User: What chemical problem does a binder face on this putative pre-16S rRNA nuclease from Lactobacillus acidophilus?

Target sequence: MRLLGLDVGSKTVGVAISDELGITAQKLETIQIDETKYNFGMRPLKKLVRQYDVDGFVLGLPKNMDGTSGNSVARSKAYGKRLEEKFNLPVYYSDERLTTIESRRVLIEDAGMHDRKKRKQVIDQMAAVLILQNYLDLHRKD

Starting minibinder, 64 residues: QPLTPEEQERLDEDILGIFIALFRELRGDRFMREVLLKVAIAFLKDAPHAEYYLREVRKADASQ

Modelled complex:
């Protein structure tokens, strides 16, 4: 069973992919989106779903930077509904254990790195891989 | 545009630093530290200095 892990932000979607056995996660890419132009990245995702014979998606439910779950959770759930409608594939949600990791994400993005664009891409991919690997490890026994 | 070897090494060091910081935040959470270890290996195993980076990751995991 092959899953995509998604870290849904306002301007990007980080993408991770599982192996065929659903044991390990690896980085795949970062998709650019623009909610104001109704660009939710469905065309790049459709390409990935076909290329890898994807069986489903895993989304994170991150909290806002101030520890609240407002717009970030709503965005992830809305994105999940779009995925179900577009692909007719199951969408799973990771638990909130990643909240501590998400709080450190702000510090990393503010570190004053020379190539912020490259570092942001890596951070987004890292978040997606963590979401997916956490899900795989929690559900291997079931 | 591809990174120079020096830029790539600097990025890899930043990535290592991120994982070390995350291990500290997850002290006492064995499940999440195991998840984190797998992810760190996946990100650093193909780096030019992978043996060094992976050694540092394992040290950080073991230091709880």
């Amino acid at each position: 069973m092959r899953l995509l892990g998604l870290d849904v932000g306002s301007k990007t979607v980080g993408v991770a992919i599982s192996d065929e056995l659903g044991i390990t996660a690896q980085k795949l890419e970062t998709i650019q989106i623009d909610e104001t132009k109704y660009n939710f990245g469905m065309r790049p995702l459709k390409k990935l779903v076909r290329q890898y014979d994807v069986d489903g998606f895993v989304l994170g439910l991150p909290k806002n930077m101030d520890g609240t779950s407002g717009n970030s959770v709503a965005r992830s759930k809305a994105y999940g509904k779009r995925l179900e409608e577009k692909f007719n594939l199951p969408v799973y949600y990771s638990d909130e254990r990643l909240t501590t990791i998400e709080s450190r994400r702000v510090l990393i993005e503010d570190a004053g790195m020379h190539d912020r664009k490259k570092r942001k891409q890596v951070i987004d991919q890292m978040a997606a891989v963590l979401i997916l690997q956490n899900y795989l490890d929690l559900h291997r026994k079931d | 545009q591809p990174l120079t070897p020096e830029e790539q090494e600097r990025l890899d060091e930043d990535i290592l630093g991120i994982f070390i910081a995350l291990f500290r935040e997850l002290r006492g959470d064995r499940f999440m530290r195991e998840v984190l270890l797998k992810v760190a290996i996946a990100f650093l195993k193909d780096a030019p200095h992978a043996e060094y980076y992976l050694r540092e990751v394992r040290k950080a995991d073991a230091s709880q």

Advisor: It must cover exposed nonpolar side chains, such as the target's Met126 and Val129, while accommodating charged neighbors such as Arg119 and Asp137. The starting design lays two helices across this largely helical surface. All structures and binding effects here are model predictions, and experiments might show otherwise.

User: What happens with isoleucine 15 to tryptophan, isoleucine 18 to valine and lysine 38 to arginine in the binder?

Advisor: Predicted affinity falls sharply. In the parent, the best design so far, both isoleucines touch the target's Met126, and Lys38 pairs with its Asp137. The variant has no reliable pose, so crowding by tryptophan is only a guess. The starting design stays.

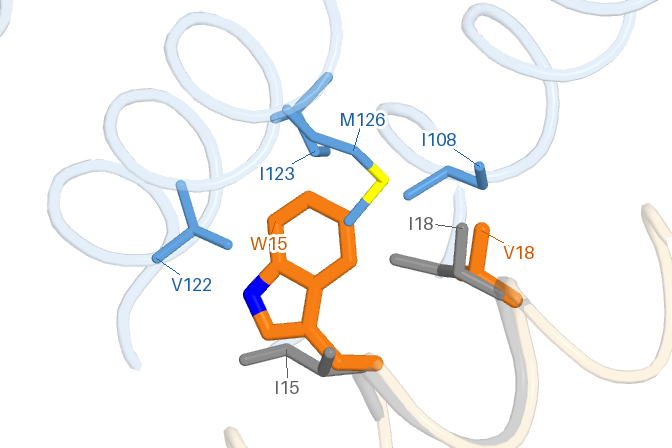
Isoleucine 15 to tryptophan and isoleucine 18 to valine on the parent's pose, with old side chains gray, new ones orange and target Ile108, Val122, Ile123 and Met126 blue. Only one of the repeated predictions is pictured each time, with dashes for its possible hydrogen bonds; a bond that most other predictions lack is treated as absent in the text.

User: And alanine 42 to serine?

Advisor: This is computed to be favorable and becomes the parent. Alanine only grazes the target's Ala25, whereas serine hydrogen-bonds to its backbone. The hydroxyl probably adds an anchor with little extra bulk.

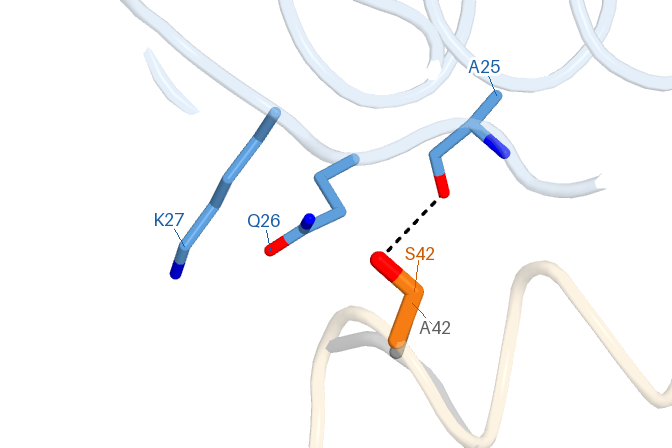
Alanine 42 to serine beside target Ala25, Gln26 and Lys27.

User: Glutamate 7 to histidine, valine 35 to histidine and phenylalanine 43 to serine?

Advisor: The step is predicted to be very damaging and is dropped. Glu7 has no lasting contact, but Val35 rests against the target's Gln133, Asn134 and Asp137, and Phe43 covers a patch including Met126 and Val129. Losing that nonpolar cover may explain why no dependable pose emerges.

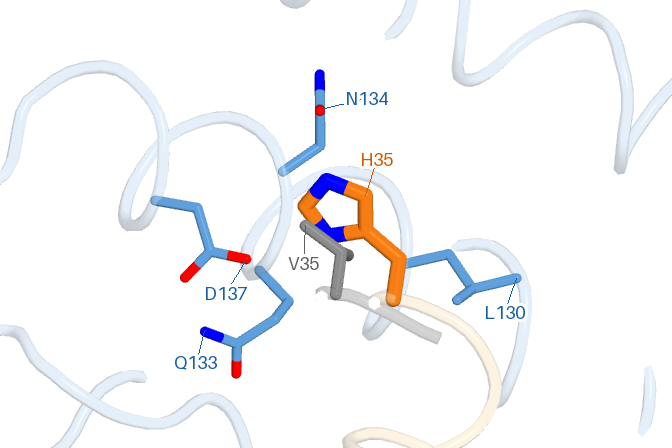
Valine 35 to histidine near target Leu130, Gln133, Asn134 and Asp137.

User: What about phenylalanine 19 to methionine?

Advisor: It is predicted to weaken binding, so phenylalanine stays. Both residues lie against the target's Met126, so the contacts leave the difference unexplained. A rigid ring may fit better than a flexible chain.

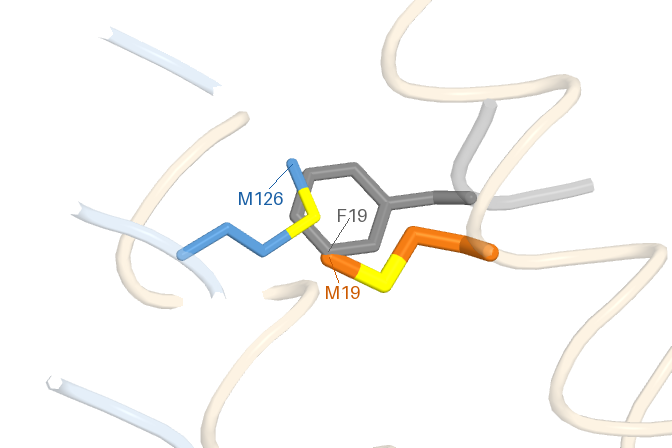
Phenylalanine 19 to methionine beside target Met126.

User: Isoleucine 15 to glycine, methionine 32 to isoleucine and serine 42 to glutamine?

Advisor: Predicted affinity drops steeply, and the parent stands. The step replaces residues touching the target's Val122, Met126, Arg97 and Asn134, along with the hydroxyl bonded to Ala25. Glycine may also loosen the first helix, but the new pose is too uncertain to tell.

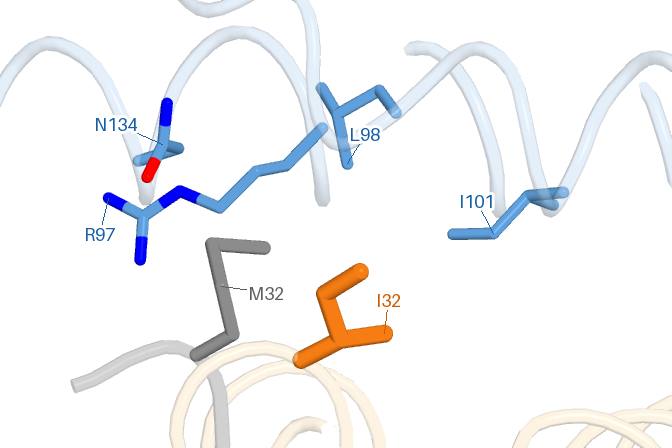
Methionine 32 to isoleucine near target Arg97, Leu98, Ile101 and Asn134.

User: Isoleucine 18 to valine, leucine 22 to threonine and phenylalanine 43 to tyrosine?

Advisor: Together they are computed to be highly unfavorable and are discarded, with no clear pose. Ile18 contacts the target's Ile108, Ile123 and Met126, Leu22 its Ile101, and Phe43 the Val129 patch. Shorter or more polar side chains plausibly suit these greasy partners less well.

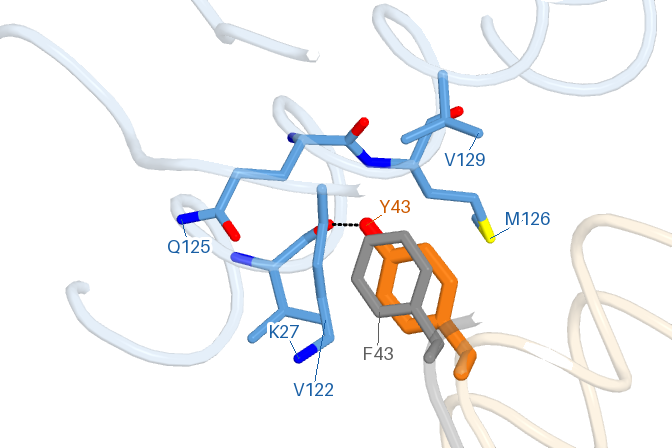
Phenylalanine 43 to tyrosine near target Lys27, Met126 and Val129.

User: Leucine 11 to lysine, aspartate 14 to asparagine and phenylalanine 19 to tyrosine?

Advisor: These are predicted to weaken binding greatly and are not kept. Leu11 leans on the target's Arg119 and Phe19 on its Met126, while Asp14 has no stable contact in this parent. Added positive charge near Arg119 could be costly, though no trustworthy pose shows it.

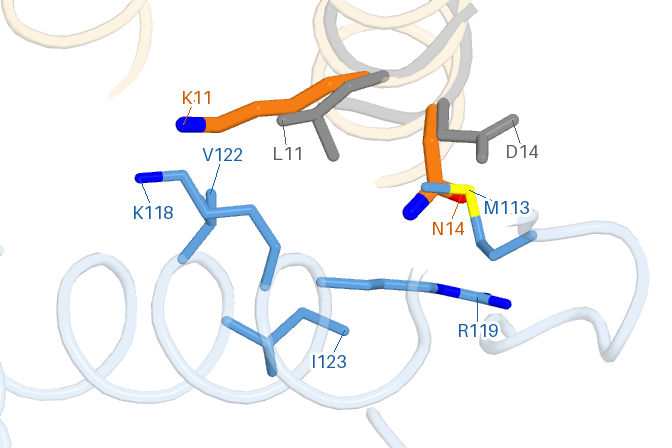
Leucine 11 to lysine and aspartate 14 to asparagine on the parent's pose, near target Lys118, Arg119 and Val122.

User: Phenylalanine 31 to histidine, glutamate 34 to glycine and valine 39 to alanine?

Advisor: Predicted affinity rises, and all three carry forward. Phe31 lies against the target's Asp137 and Leu138; histidine keeps the Leu138 contact and adds a hydrogen bond to Asn134. Gly34 brushes Asp137, where glutamate has no steady partner, and Ala39 touches Val129 and Leu130 more lightly than valine. A polar ring may suit this polar edge, but no substitution is isolated.

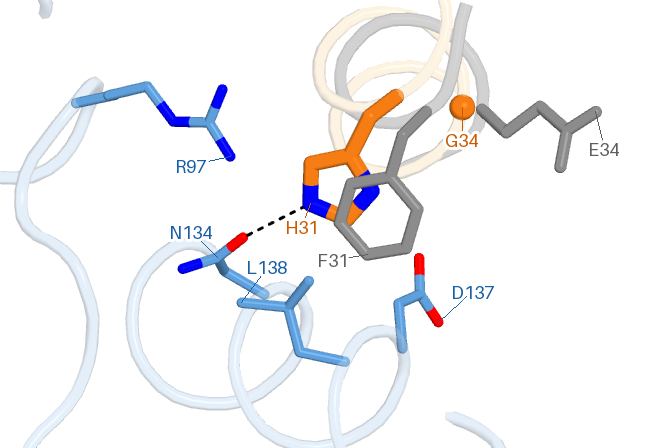
Phenylalanine 31 to histidine and glutamate 34 to glycine near target Asn134, Asp137 and Leu138.

User: Threonine 4 to serine?

Advisor: It is predicted to be tolerated, with essentially no change, and the parent keeps threonine. Neither side chain on this binder loop holds on to the target.

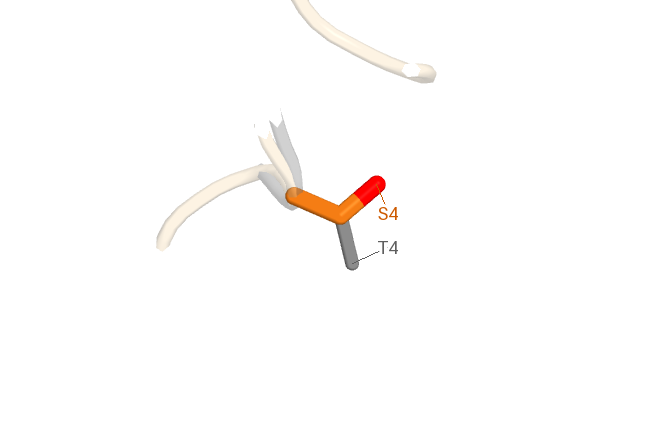
Threonine 4 to serine, with the parent laid onto the new pose and no target residue close enough to draw.

User: Phenylalanine 19 to tyrosine, lysine 38 to valine and serine 42 to leucine?

Advisor: The combination is predicted to be severely damaging and is set aside, its pose unresolved. Valine cannot make Lys38's salt bridge to the target's Asp137, leucine cannot make Ser42's hydrogen bond, and tyrosine adds polarity to the ring facing Met126. Any could contribute.

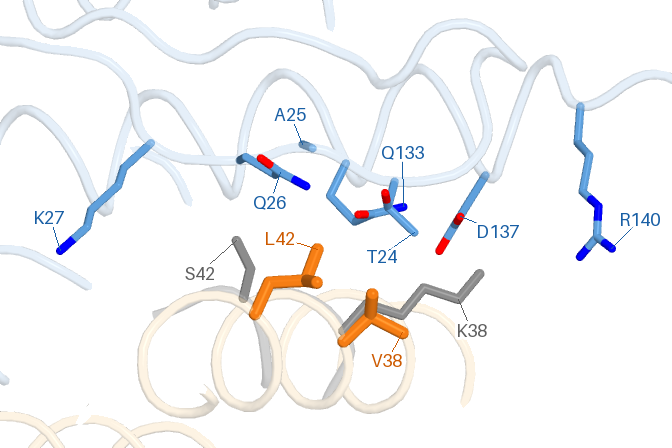
Lysine 38 to valine and serine 42 to leucine on the parent's pose, near target Ala25, Gln133 and Asp137.

User: Leucine 26 to alanine, arginine 30 to glutamate and phenylalanine 43 to methionine?

Advisor: This is predicted to be advantageous, giving a new parent. Met43 retains phenylalanine's contacts with the target's Lys27, Met126 and Val129 but loses Gln125. Ala26 gives up leucine's contact with Leu98, and position 30 has no regular partner either way. These contacts do not explain the gain.

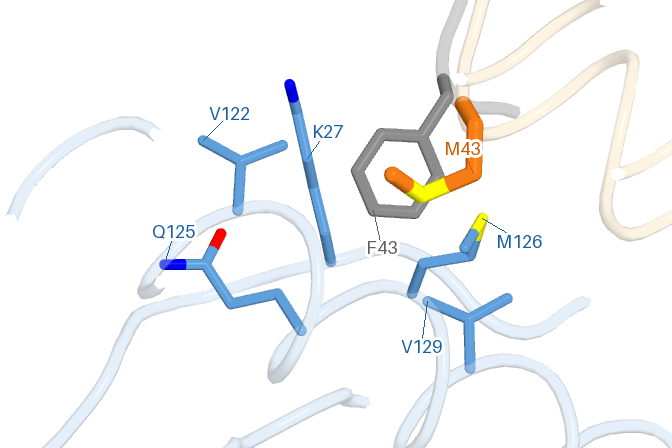
Phenylalanine 43 to methionine near target Lys27, Gln125, Met126 and Val129.

User: Isoleucine 15 to arginine, lysine 38 to arginine and serine 42 to leucine?

Advisor: Predicted affinity falls a long way, leaving the parent in place and no credible pose. Ile15 now only skims the target's Val122, Ile123 and Met126, yet arginine would bring charge to that nonpolar surface. Arg38 preserves the charge facing Asp137, while Leu42 forfeits the bond to Ala25.

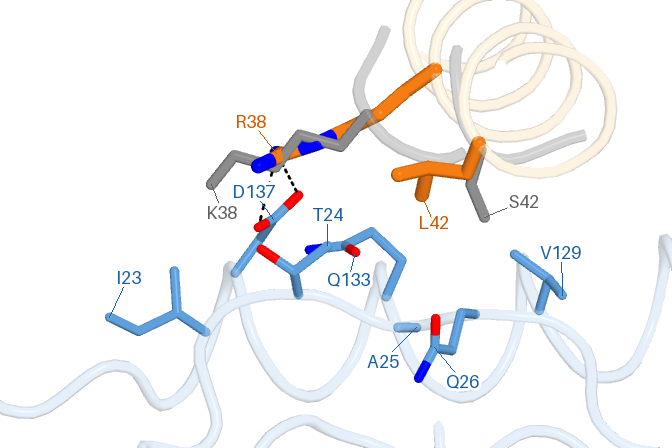
Lysine 38 to arginine and serine 42 to leucine near target Ala25, Gln133 and Asp137.

User: Glutamine 1 to glutamate, valine 35 to isoleucine and alanine 39 to lysine?

Advisor: They are computed to be strongly unfavorable and are dropped. Gln1 scarcely reaches the target's Lys118, but Val35 sits against its Gln133 and Asn134, and Ala39 against Leu130. Larger residues might push the helices apart, although the variant's placement is uncertain.

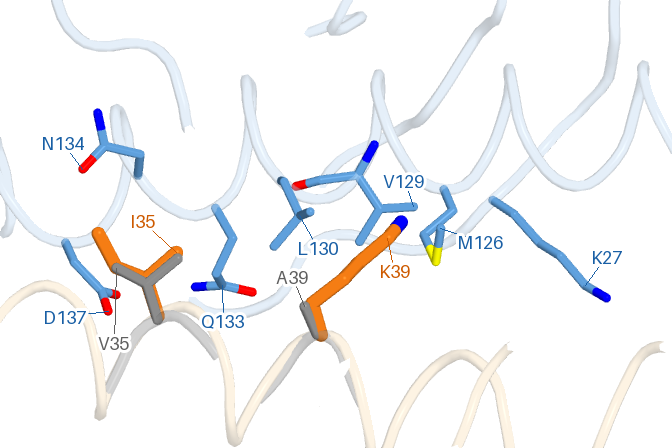
Valine 35 to isoleucine and alanine 39 to lysine on the parent's pose, near target Leu130, Gln133 and Asn134.

User: Alanine 21 to isoleucine, leucine 22 to phenylalanine and lysine 38 to glutamate?

Advisor: The step is predicted to weaken binding substantially, so the parent remains. Ile21 loses alanine's faint touch on the target's Arg104, and Phe22 trades Thr100 for glancing contacts with Met126 and Leu130. Glu38 keeps Gln133 but loses the Asp137 salt bridge, and the binder's Met43 slips off Val129. The charge reversal is a plausible contributor.

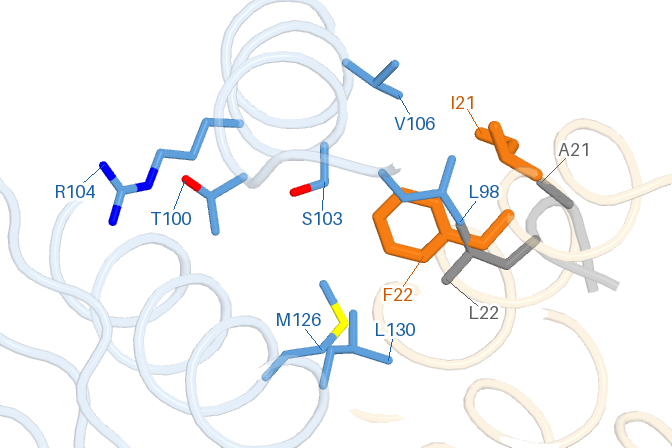
Leucine 22 to phenylalanine and alanine 21 to isoleucine near target Thr100, Arg104, Met126 and Leu130.

User: Methionine 43 to alanine?

Advisor: Predicted affinity falls heavily, and methionine is retained. Alanine loses the target's Met126 and Val129 and hardly reaches Lys27. A new backbone hydrogen bond between the binder's Gln1 and the target's Lys118 does not compensate. This lone substitution suggests that position 43 needs nonpolar bulk.

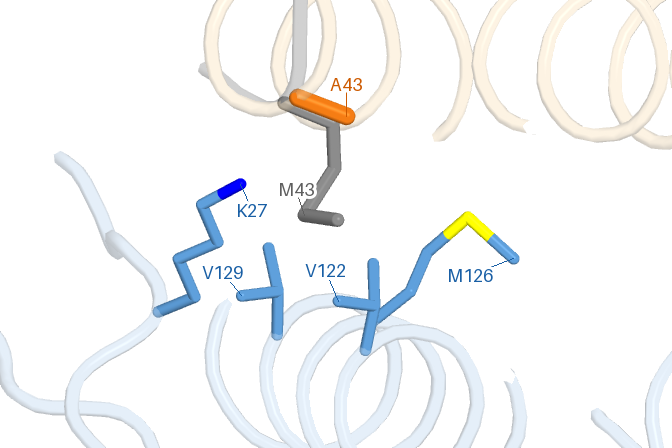
Methionine 43 to alanine near target Lys27, Met126 and Val129.

User: Leucine 11 to glutamine, leucine 22 to phenylalanine and glutamate 25 to serine?

Advisor: This is computed to be unfavorable and is not adopted. Gln11 keeps the target's Val122 but loses Arg119, and Ser25 replaces glutamate's hydrogen bond to Thr100 with slight contacts to Thr100 and Arg104. Phe22 moves from Thr100 to Ile101, Arg104 and Leu130, apparently without offsetting those losses.

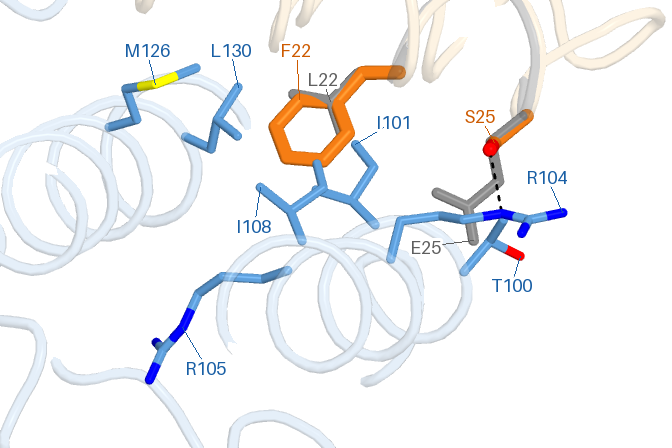
Leucine 22 to phenylalanine and glutamate 25 to serine, with the parent laid onto the new pose, near target Thr100, Ile101 and Arg104.

User: Aspartate 14 to asparagine, isoleucine 18 to arginine and leucine 22 to arginine?

Advisor: These are predicted to be very damaging and are discarded. In this parent, Asp14 forms a salt bridge with the target's Arg119, Ile18 meets Arg104, Ile108 and Met126, and Leu22 meets Thr100. No firm pose results, perhaps because the binder turns more positive opposite target arginines.

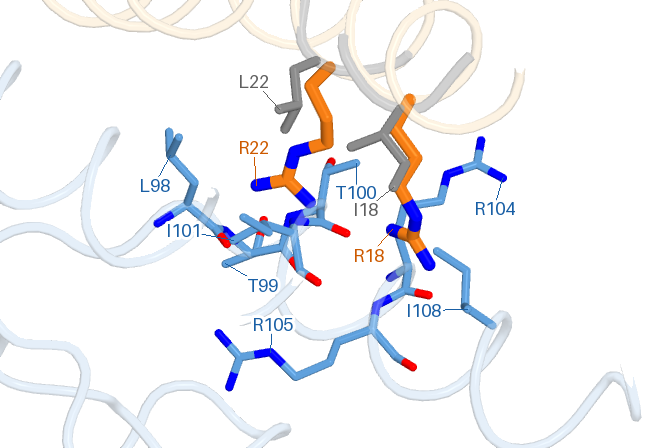
Isoleucine 18 to arginine and leucine 22 to arginine on the parent's pose, near target Thr100, Arg104 and Ile108.

User: Methionine 32 to tyrosine, valine 35 to lysine and alanine 39 to methionine?

Advisor: Predicted affinity drops markedly, with no convincing pose, and the parent holds. Met32 only grazes the target's Asn134, but Val35 and Ala39 sit against the helix bearing its Leu130 and Gln133. Crowding is again a possible cause.

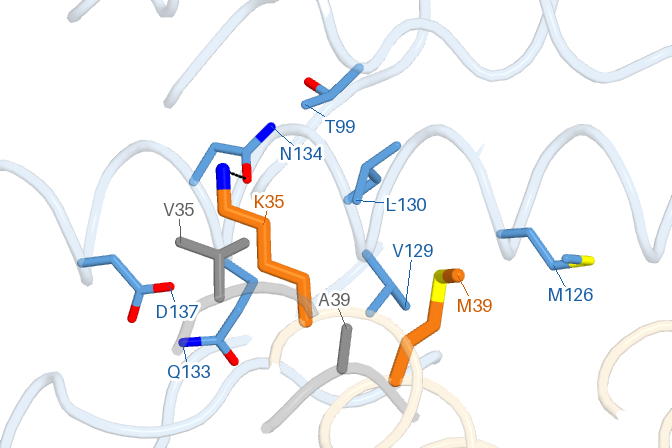
Valine 35 to lysine and alanine 39 to methionine near target Leu130, Gln133 and Asp137.

User: Which design comes out best, and what does this target want?

Advisor: The best is the parent that gains Met43 and also carries Ala26, Glu30, His31, Gly34, Ala39 and Ser42. Its modelled interface is confident, and it is predicted to bind far better than the start.

Final sequence: QPLTPEEQERLDEDILGIFIALFREARGDEHMRGVLLKAAISMLKDAPHAEYYLREVRKADASQ

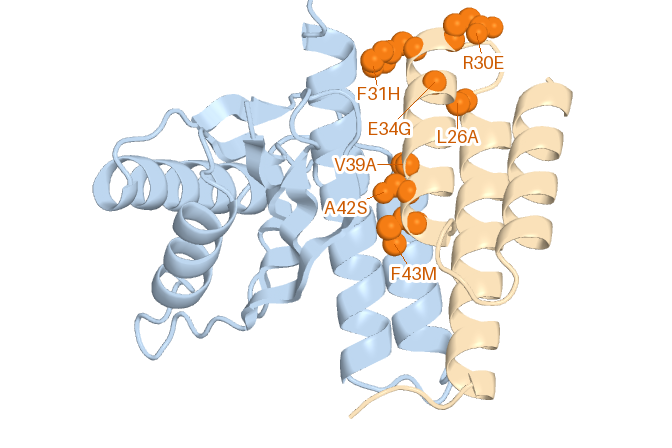
The final complex, with the target pale blue, the binder pale orange and side chains that differ from the start as orange spheres.

The predictions favor nonpolar cover around the target's Met126 from the binder's Ile18, Phe19 and Met43, with Leu11 on Arg119 and Val122, Leu22 on Thr100, and compact residues at 35 and 39. They favor matched polar partners around that core, binder to target: Asp14 to Arg119, Glu25 to Thr100, His31 to Asn134, Lys38 to Asp137 and Ser42 to the Ala25 backbone.

Single substitutions give the clearest support, for serine at 42, phenylalanine at 19 and a large nonpolar side chain at 43. More tentatively, since the evidence comes from combined changes, the predictions argue against positive charge at 11, 15, 18 and 22, bulk at 35, 39 and 42, and an acid at 38.